Student: The target is ribosomal RNA small subunit methyltransferase E from Flavobacteriales: MELFYNKHIDSQTKEFILEKEENNHIIKVLRKKQGDIIEFTNGNNISFKTKIITIAKKSSTFKIISRKKINPPPHLHIGISILKSPSRFEVFLEKAVEIGVSEITPIICERTYKKTINSKRLNKILISALKQSFKYNLPKLNNPIDFKNFIKLKNEKNKLIATCEEYNKSHLSNEYNIKMKNLILIGPEGDFSKKELDESKNSGFKFVSLGDTRLRAETAGIMACAIFSFIK

The starting design is an 84-residue minibinder: SDEERRRRRRRRAIRVIFIMLEFLAMLSLEDALEAFEIFLDIMEKFGSKEDFELYLDILEKNVKRLKNPKFQDIVEKFKRRLRR

Folding the sequences together gives this model.
């Protein structure tokens, strides 16, 4: 059985019309028929049990027959440098959704080589991973933002930054707090600059490590999600 | 209930194990071995002894997918630490 996605439905919706790619997948590829039961999520912690009531040439009408509210997961926000390799960044996004993440912000650091993203493509990857992994909370993918501007934001109570540099650091596993909103920063290849680390400390970030070994950025990001999952 | 929360936690951890195995298969051997050992250190810290035994048993049955005996060597290292 497969999970489908419709961002436009909510607790008040009784019926909806589906068109284009998602409709073609359900009707043409999966060959679902009138009366069939299809599960949807809006990506906002609701599961919808739906029934196909009409199949037209370019669209189908679905009736919502029941709803289930899903408890929101503990909050994890990852600020991660845009990676030089787009494919490695996409792997990070896919695995972060599968393991569990609430919000992702691409950051532009001093040592960040690539400074742009393809938001449309990346959001499609997030939605695909959400459907495949039966997740009901679509992570928010923010627009890229400069490191300096990002660290001035007071979004989360527990602010963490991962580095291999010589600072007094605690292991990340000791610093997460599932009762708060958590933000962890993952740097580019070559790590954050010392100036960036000092600025983050002045903005209330705590230095953390992921172990004794320098990890690639996408691996560090995935490990940050995994550690958070084990703590809760 | 507490029992239900423990069962949900175990199911989540097992799912994360399989996600990590899939990810490790995409890395170079050196990077995968380093990441795997860090992952096991974390799992050892945040599960009961019984949970970690379960996770090691699952890993023992599944690390052959990574097609290198060094992954099994790492599993055996942690199994020995657990028996200490």
């Amino acid at each position: 059985m497969e999970l489908f996605y419709n961002k436009h439905i909510d607790s008040q919706t009784k019926e909806f019309i589906l068109e284009k790619e998602e409709n073609n997948h359900i009707i043409k590829v999966l060959r679902k028929k009138q009366g069939d039961i299809i599960e949807f999520t809006n990506g906002n912690n609701i599961s919808f049990k739906t029934k196909i009531i009409t199949i037209a040439k370019k669209s189908s009408t679905f009736k919502i027959i029941s709803r289930k509210k899903i408890n929101p997961p503990p909050h994890l926000h990852i600020g991660i440098s845009i990676l030089k390799s787009p494919s490695r960044f996409e792997v990070f996004l896919e695995k972060a959704v599968e393991i569990g993440v609430s919000e992702i912000t691409p950051i532009i650091c001093e040592r960040t080589y690539k400074k742009t993203i393809n938001s449309k493509r990346l959001n499609k990857i997030l939605i695909s991973a959400l459907k495949q992994s039966f997740k009901y909370n679509l992570p928010k993918l923010n627009n890229p933002i400069d490191f300096k501007n990002f660290i001035k934001l007071k979004n989360e109570k527990n602010k963490l930054i991962a580095t291999c540099e010589e600072y007094n650091k605690s292991h990340l596993s000791n610093e997460y707090n599932i009762k708060m909103k958590n933000l962890i920063l993952i740097g580019p290849e070559g790590d954050f600059s010392k100036k960036e680390l000092d600025e983050s400390k002045n903005s209330g970030f705590k230095f953390v490590s992921l172990g004794d070994t320098r990890l690639r950025a996408e691996t560090a990001g995935i490990m940050a999600c995994a550690i958070f999952s084990f703590i809760k | 209930s507490d029992e239900e929360r423990r069962r949900r936690r175990r199911r989540r951890a097992i799912r994360v194990i399989f996600i990590m195995l899939e990810f490790l298969a995409m890395l170079s051997l050196e990077d995968a071995l380093e990441a795997f050992e860090i992952f096991l250190d974390i799992m050892e810290k945040f599960g009961s002894k019984e949970d970690f035994e379960l996770y090691l048993d699952i890993l023992e049955k599944n690390v052959k997918r990574l097609k290198n005996p060094k992954f099994q060597d790492i599993v055996e290292k942690f199994k020995r630490r657990l028996r200490r």

How does it sit?

Tutor: Two helices make the interface. Binder Val16, Met20, Phe23, Phe39 and Ile42 cover a largely hydrophobic target helix, from Thr219 to Phe230. Binder Glu22 and Asp31 form salt bridges with target Lys95 and Arg216. All structures and outcomes here are computed, with no experiment behind them. Each mutant is compared with the template, the best design so far.

Student: What does V16T/F23L do?

Tutor: Predicted affinity decreases sharply. Val16 originally touches target Ala226 and Phe230, and Phe23 touches target Val91, Thr219 and Ile222. The mutant cannot be placed reliably, so lost hydrophobic packing is only a guess.

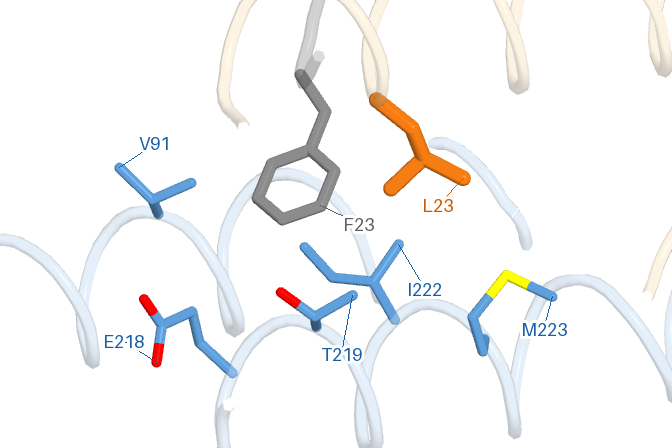
F23L near target Val91, Thr219 and Ile222, with the old side chain gray, the new orange and target residues blue. Only one of the repeated predictions is pictured each time, with dashes for its possible hydrogen bonds; only those that persist from model to model count as bonds in the text.

Student: And E22S/L27F/F46L?

Tutor: The modelled interface deteriorates. Ser22 trades the salt bridge to target Lys95 for a hydrogen bond, and Leu46 leaves target Ser173 and Ile231 for Phe230. Phe27, in a binder loop, gains packing against target Glu218 and Thr219, apparently too little to compensate.

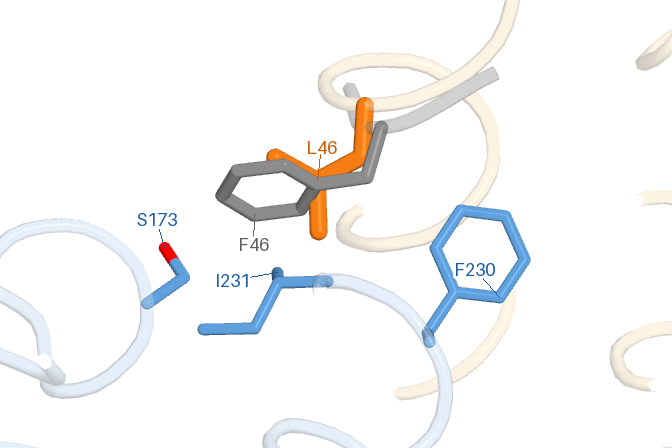
F46L beside target Ser173, Phe230 and Ile231.

Student: What about R12P/R15V?

Tutor: It is predicted to impair binding. Val15 removes a positive charge near target Lys135, but Pro12 loses arginine's hydrogen bonds to the target backbone at Ser229 and Lys232. Proline may also strain the helix.

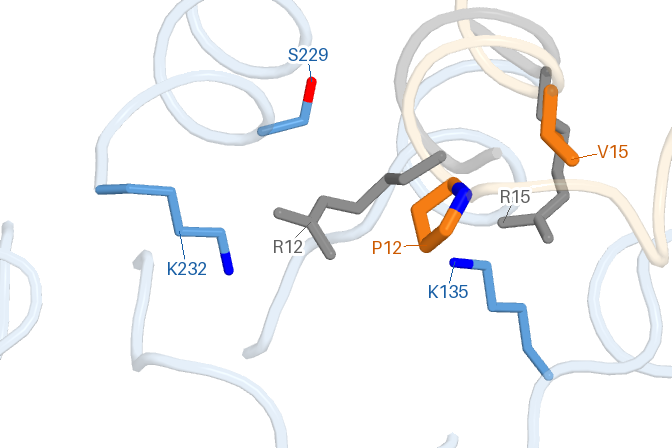
R12P/R15V with target Lys135, Ser229 and Lys232.

Student: How does R12Y/D31E fare?

Tutor: The modelled interface improves, and this becomes the template. Tyr12 exchanges arginine's hydrogen bonds for one to the backbone of target Ile99, and rests on Ser229. The longer Glu31 keeps the salt bridge to target Arg216, adding hydrogen bonds to its backbone and to Thr219. Either replacement could be responsible.

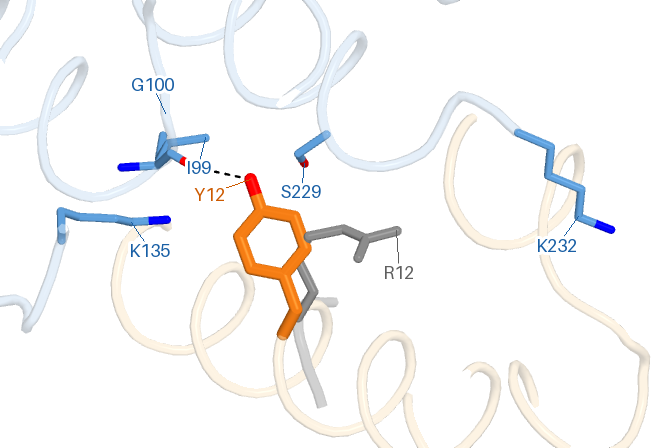
R12Y among target Ile99, Ser229 and Lys232.

Student: What happens with A13V/I42V?

Tutor: The calculation disfavors it. Both positions keep their partners, and Val42 adds target Ser173. Elsewhere, binder Glu31 and Lys45 lose hydrogen bonds to target Thr219 and Ser173, which may explain the decline.

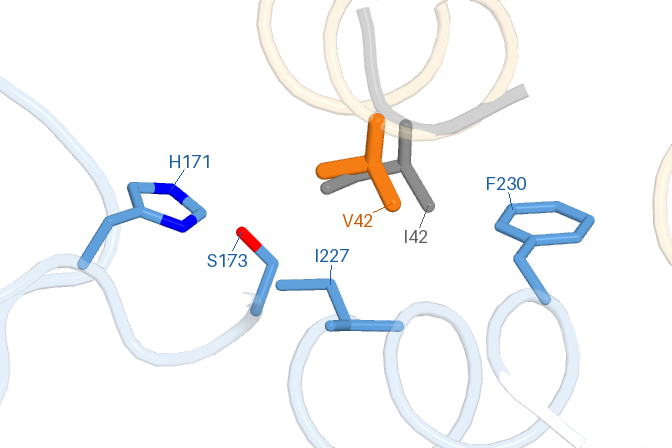
I42V near target Ser173, Ile227 and Phe230.

Student: And Y12L/F23L?

Tutor: It is predicted to be very harmful. Leu12 cannot make tyrosine's hydrogen bond to target Ile99, and Leu23 retains target Ile222 but loses Val91 and Thr219. Leucine seems to lack the reach of the rings.

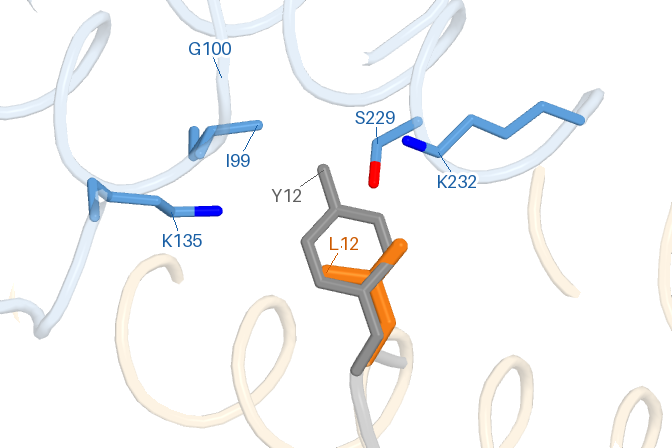
Y12L beside target Ile99 and Ser229.

Student: What comes of R9Y/F23Y?

Tutor: Predicted affinity is essentially unchanged, so the template stays. Tyr9 keeps arginine's contact with target Lys232 and hydrogen-bonds to the Phe230 backbone. Tyr23 gains hydrogen bonding to target Thr219 while binder Glu31 loses it, so the changes may cancel.

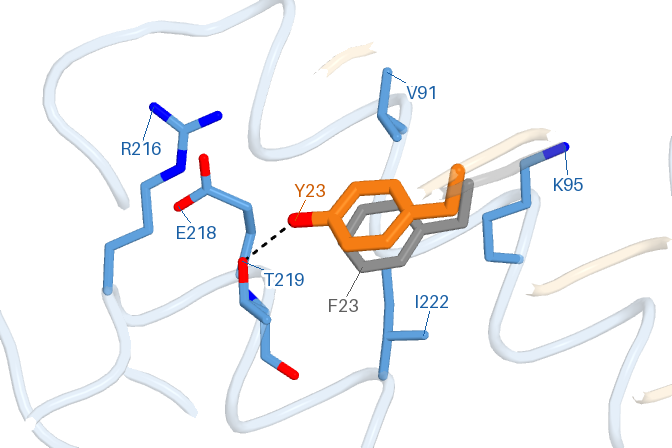
F23Y with target Val91, Thr219 and Ile222.

Student: And F23Y/I42V/F46H?

Tutor: Predicted affinity increases, and all three replacements enter the template. Tyr23 keeps phenylalanine's packing, reaches target Lys95 and hydrogen-bonds to Thr219. Positions 42 and 46 release target Phe230, which binder Tyr55 now touches, while Val42 meets target Ser173 and His46 hydrogen-bonds to it. Polar rings plausibly suit these hydroxyl-bearing neighbours, though no replacement is isolated.

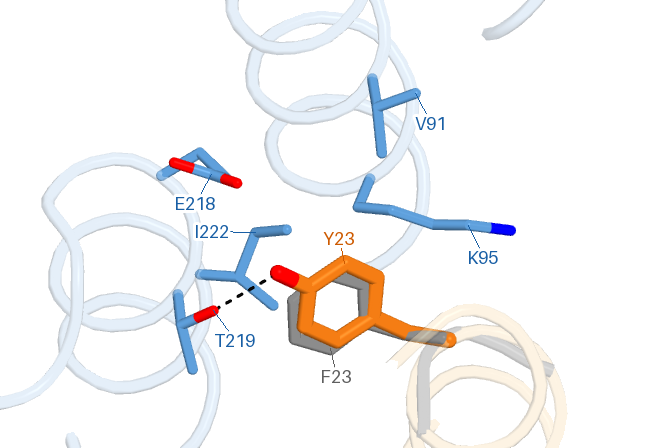
F23Y among target Val91, Lys95, Thr219 and Ile222.

Student: What does R9Y/R15E/M43V do?

Tutor: It is predicted to be harmless, without benefit, and is not kept. Tyr9 hydrogen-bonds to the backbone of target Phe230, Val43 preserves methionine's contact with that residue, and Glu15 gains a salt bridge to target Lys135. Binder Ile38 and Tyr55 lose some packing.

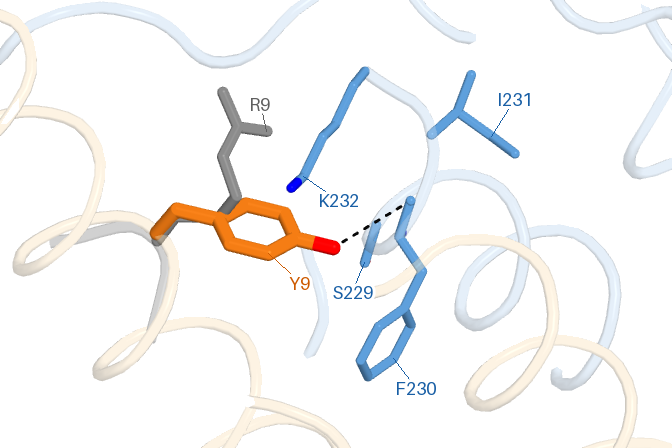
R9Y beside target Phe230 and Lys232.

Student: How about L27E/E31D/I38Y?

Tutor: The modelled interface deteriorates severely. Glu27 takes over the salt bridge to target Arg216 from position 31. Tyr38 leaves target Leu215 and Met223 for His171 and its surroundings. The binder shifts, detaching Tyr12 from its partners, perhaps because the ring at 38 is too bulky.

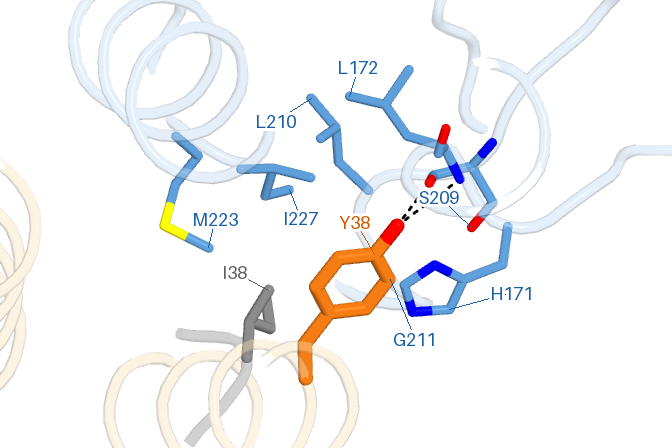
I38Y near target His171, Leu210 and Met223.

Student: And R9Y/E34A?

Tutor: The calculation is indifferent, leaving the template in place. Tyr9 gains a hydrogen bond to the backbone of target Ser229. Ala34 touches target Thr213 as glutamate does, suggesting that this charge is dispensable.

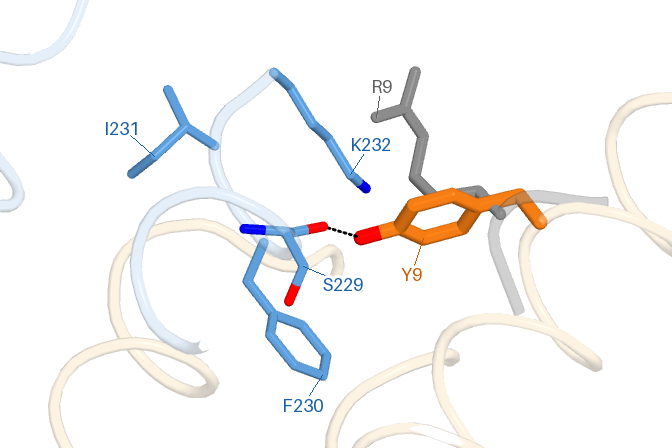
R9Y with target Ser229 and Lys232.

Student: What happens with Y12H/A13V/F78T?

Tutor: Predicted affinity decreases greatly. His12 loses the hydrogen bond to target Ile99, and Val13 moves from target Phe230 to Ser229 as the binder slips. Binder position 78 has no lasting target contact either way, so any effect there may be through folding.

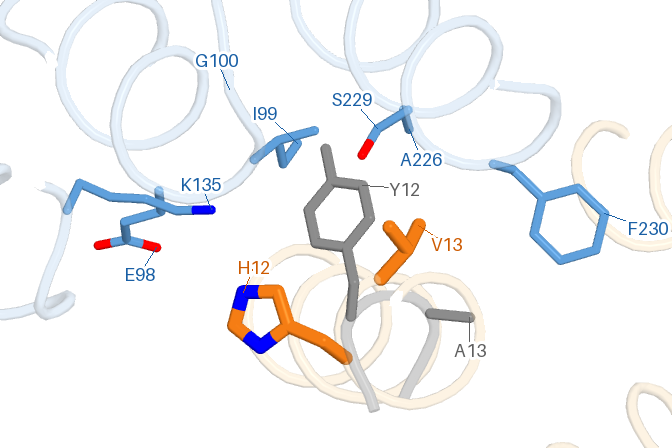
Y12H/A13V among target Ile99, Ser229 and Phe230.

Student: And E22V/E31K/E34Y?

Tutor: It is strongly disfavored by the calculation. No dependable arrangement emerges, so new contacts are unknown. The acidic partners of target Lys95 and Arg216 are both gone, and Lys31 may repel that arginine.

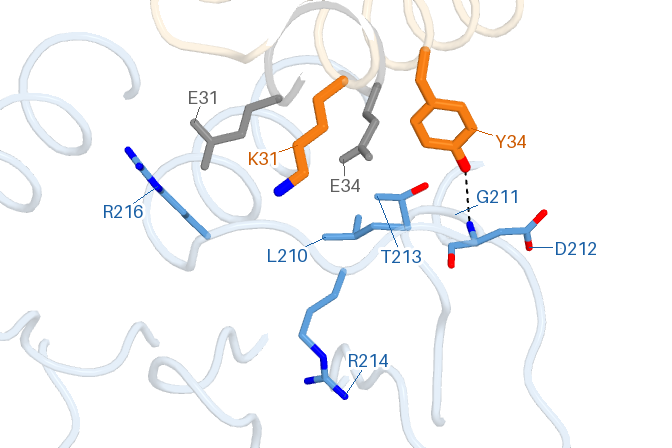
E31K/E34Y near target Thr213, Arg214 and Arg216.

Student: What about D2E/R9Y/R15E?

Tutor: Predicted affinity holds steady, and so does the template. Binder position 2 stays off the target, Tyr9 leans on target Lys232, and Glu15 pairs with target Lys135. These added contacts seem to matter little.

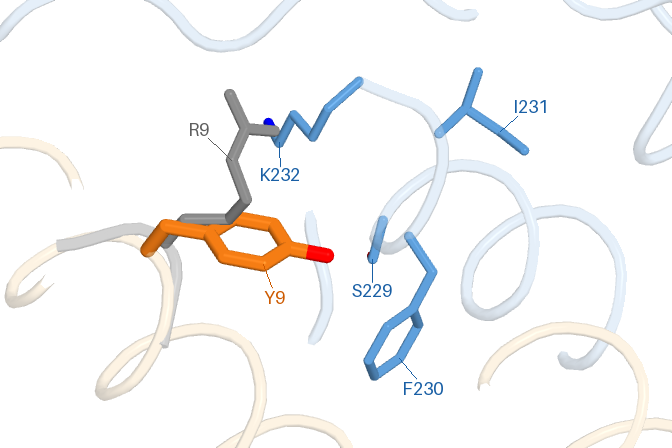
R9Y beside target Ile231 and Lys232.

Student: And R9Y/R15E/F39L?

Tutor: It is predicted to be harmless, with no gain to carry forward. Tyr9 only grazes the target, and Glu15 again pairs with target Lys135. Leu39 keeps target Met223 but gives up Ala226 and Phe230; new packing by binder Ile17 and Ala35 may compensate.

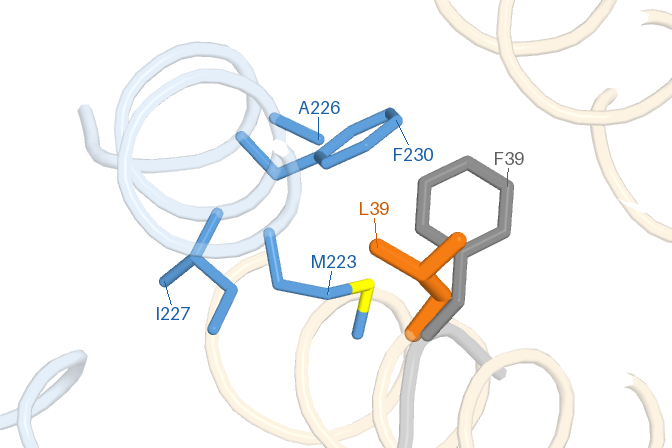
F39L with target Met223, Ala226, Ile227 and Phe230.

Student: How does A13V/F39L fare?

Tutor: The modelled interface is about as good as the template's, so neither replacement is kept. Both positions still touch target Phe230, and Leu39 retains target Met223 while losing Ala226. Modest hydrophobic swaps appear tolerable here.

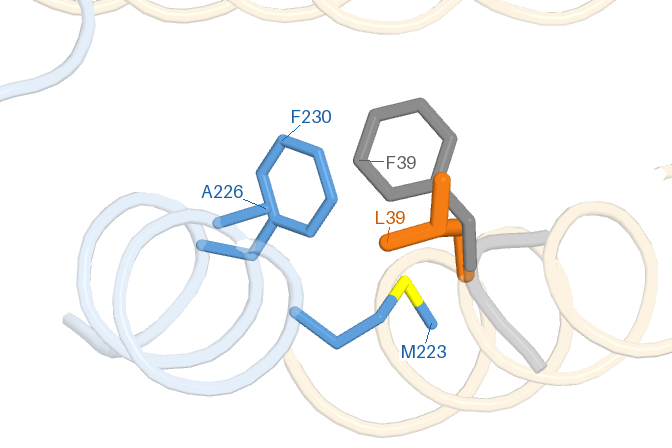
F39L near target Met223, Ala226 and Phe230.

Student: What does R9S/E31K/A35L do?

Tutor: It is predicted to impair binding severely. Lys31 loses the salt bridge to target Arg216, and Leu35 presses on target Met223, which alanine only brushes. The binder shifts, with Ser9 replacing Tyr12 at the backbone of target Ile99. Charge reversal or crowding could be responsible.

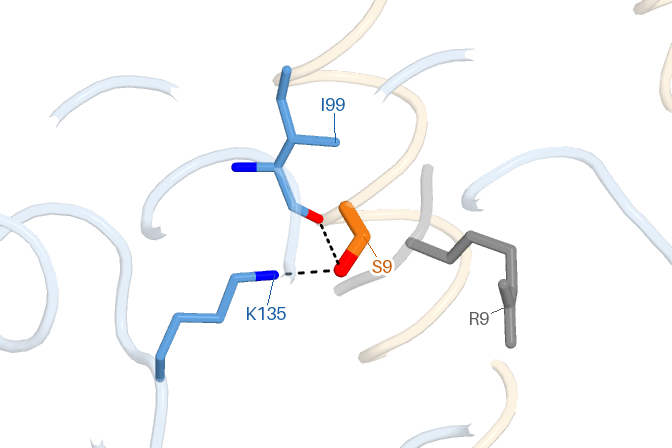
R9S near target Ile99 and Lys135, with the old binder laid onto the new pose.

Student: Which design is best overall?

Tutor: The calculation favors R12Y/F23Y/D31E/I42V/F46H, whose interface is confidently predicted: SDEERRRRRRRYAIRVIFIMLEYLAMLSLEEALEAFEIFLDVMEKHGSKEDFELYLDILEKNVKRLKNPKFQDIVEKFKRRLRR

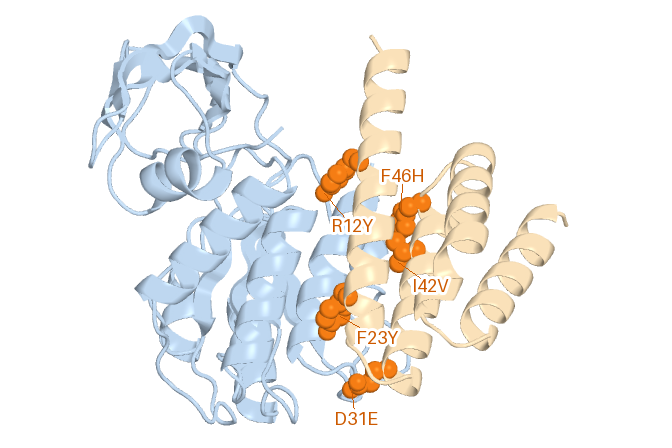
The final complex, with the target pale blue, the binder pale orange and side chains that differ from the start as orange spheres.

Student: So what does this target want from a binder?

Tutor: The predictions favor hydrophobic side chains at binder positions 16, 20, 38, 39 and 42, covering the target helix from Ile222 to Phe230. Around them, they favor rings that both pack and hydrogen-bond: Tyr12 to the backbone of target Ile99, Tyr23 to target Thr219 and His46 to target Ser173. Acids at binder positions 22 and 31 complement target Lys95 and Arg216, whereas extra contacts from positions 9 and 15 bring no clear gain.

They disfavor mutants with proline, leucine or histidine at 12, leucine at 23, lysine at 31 or tyrosine at 38. Because the replacements come in groups, each of these preferences is an inference.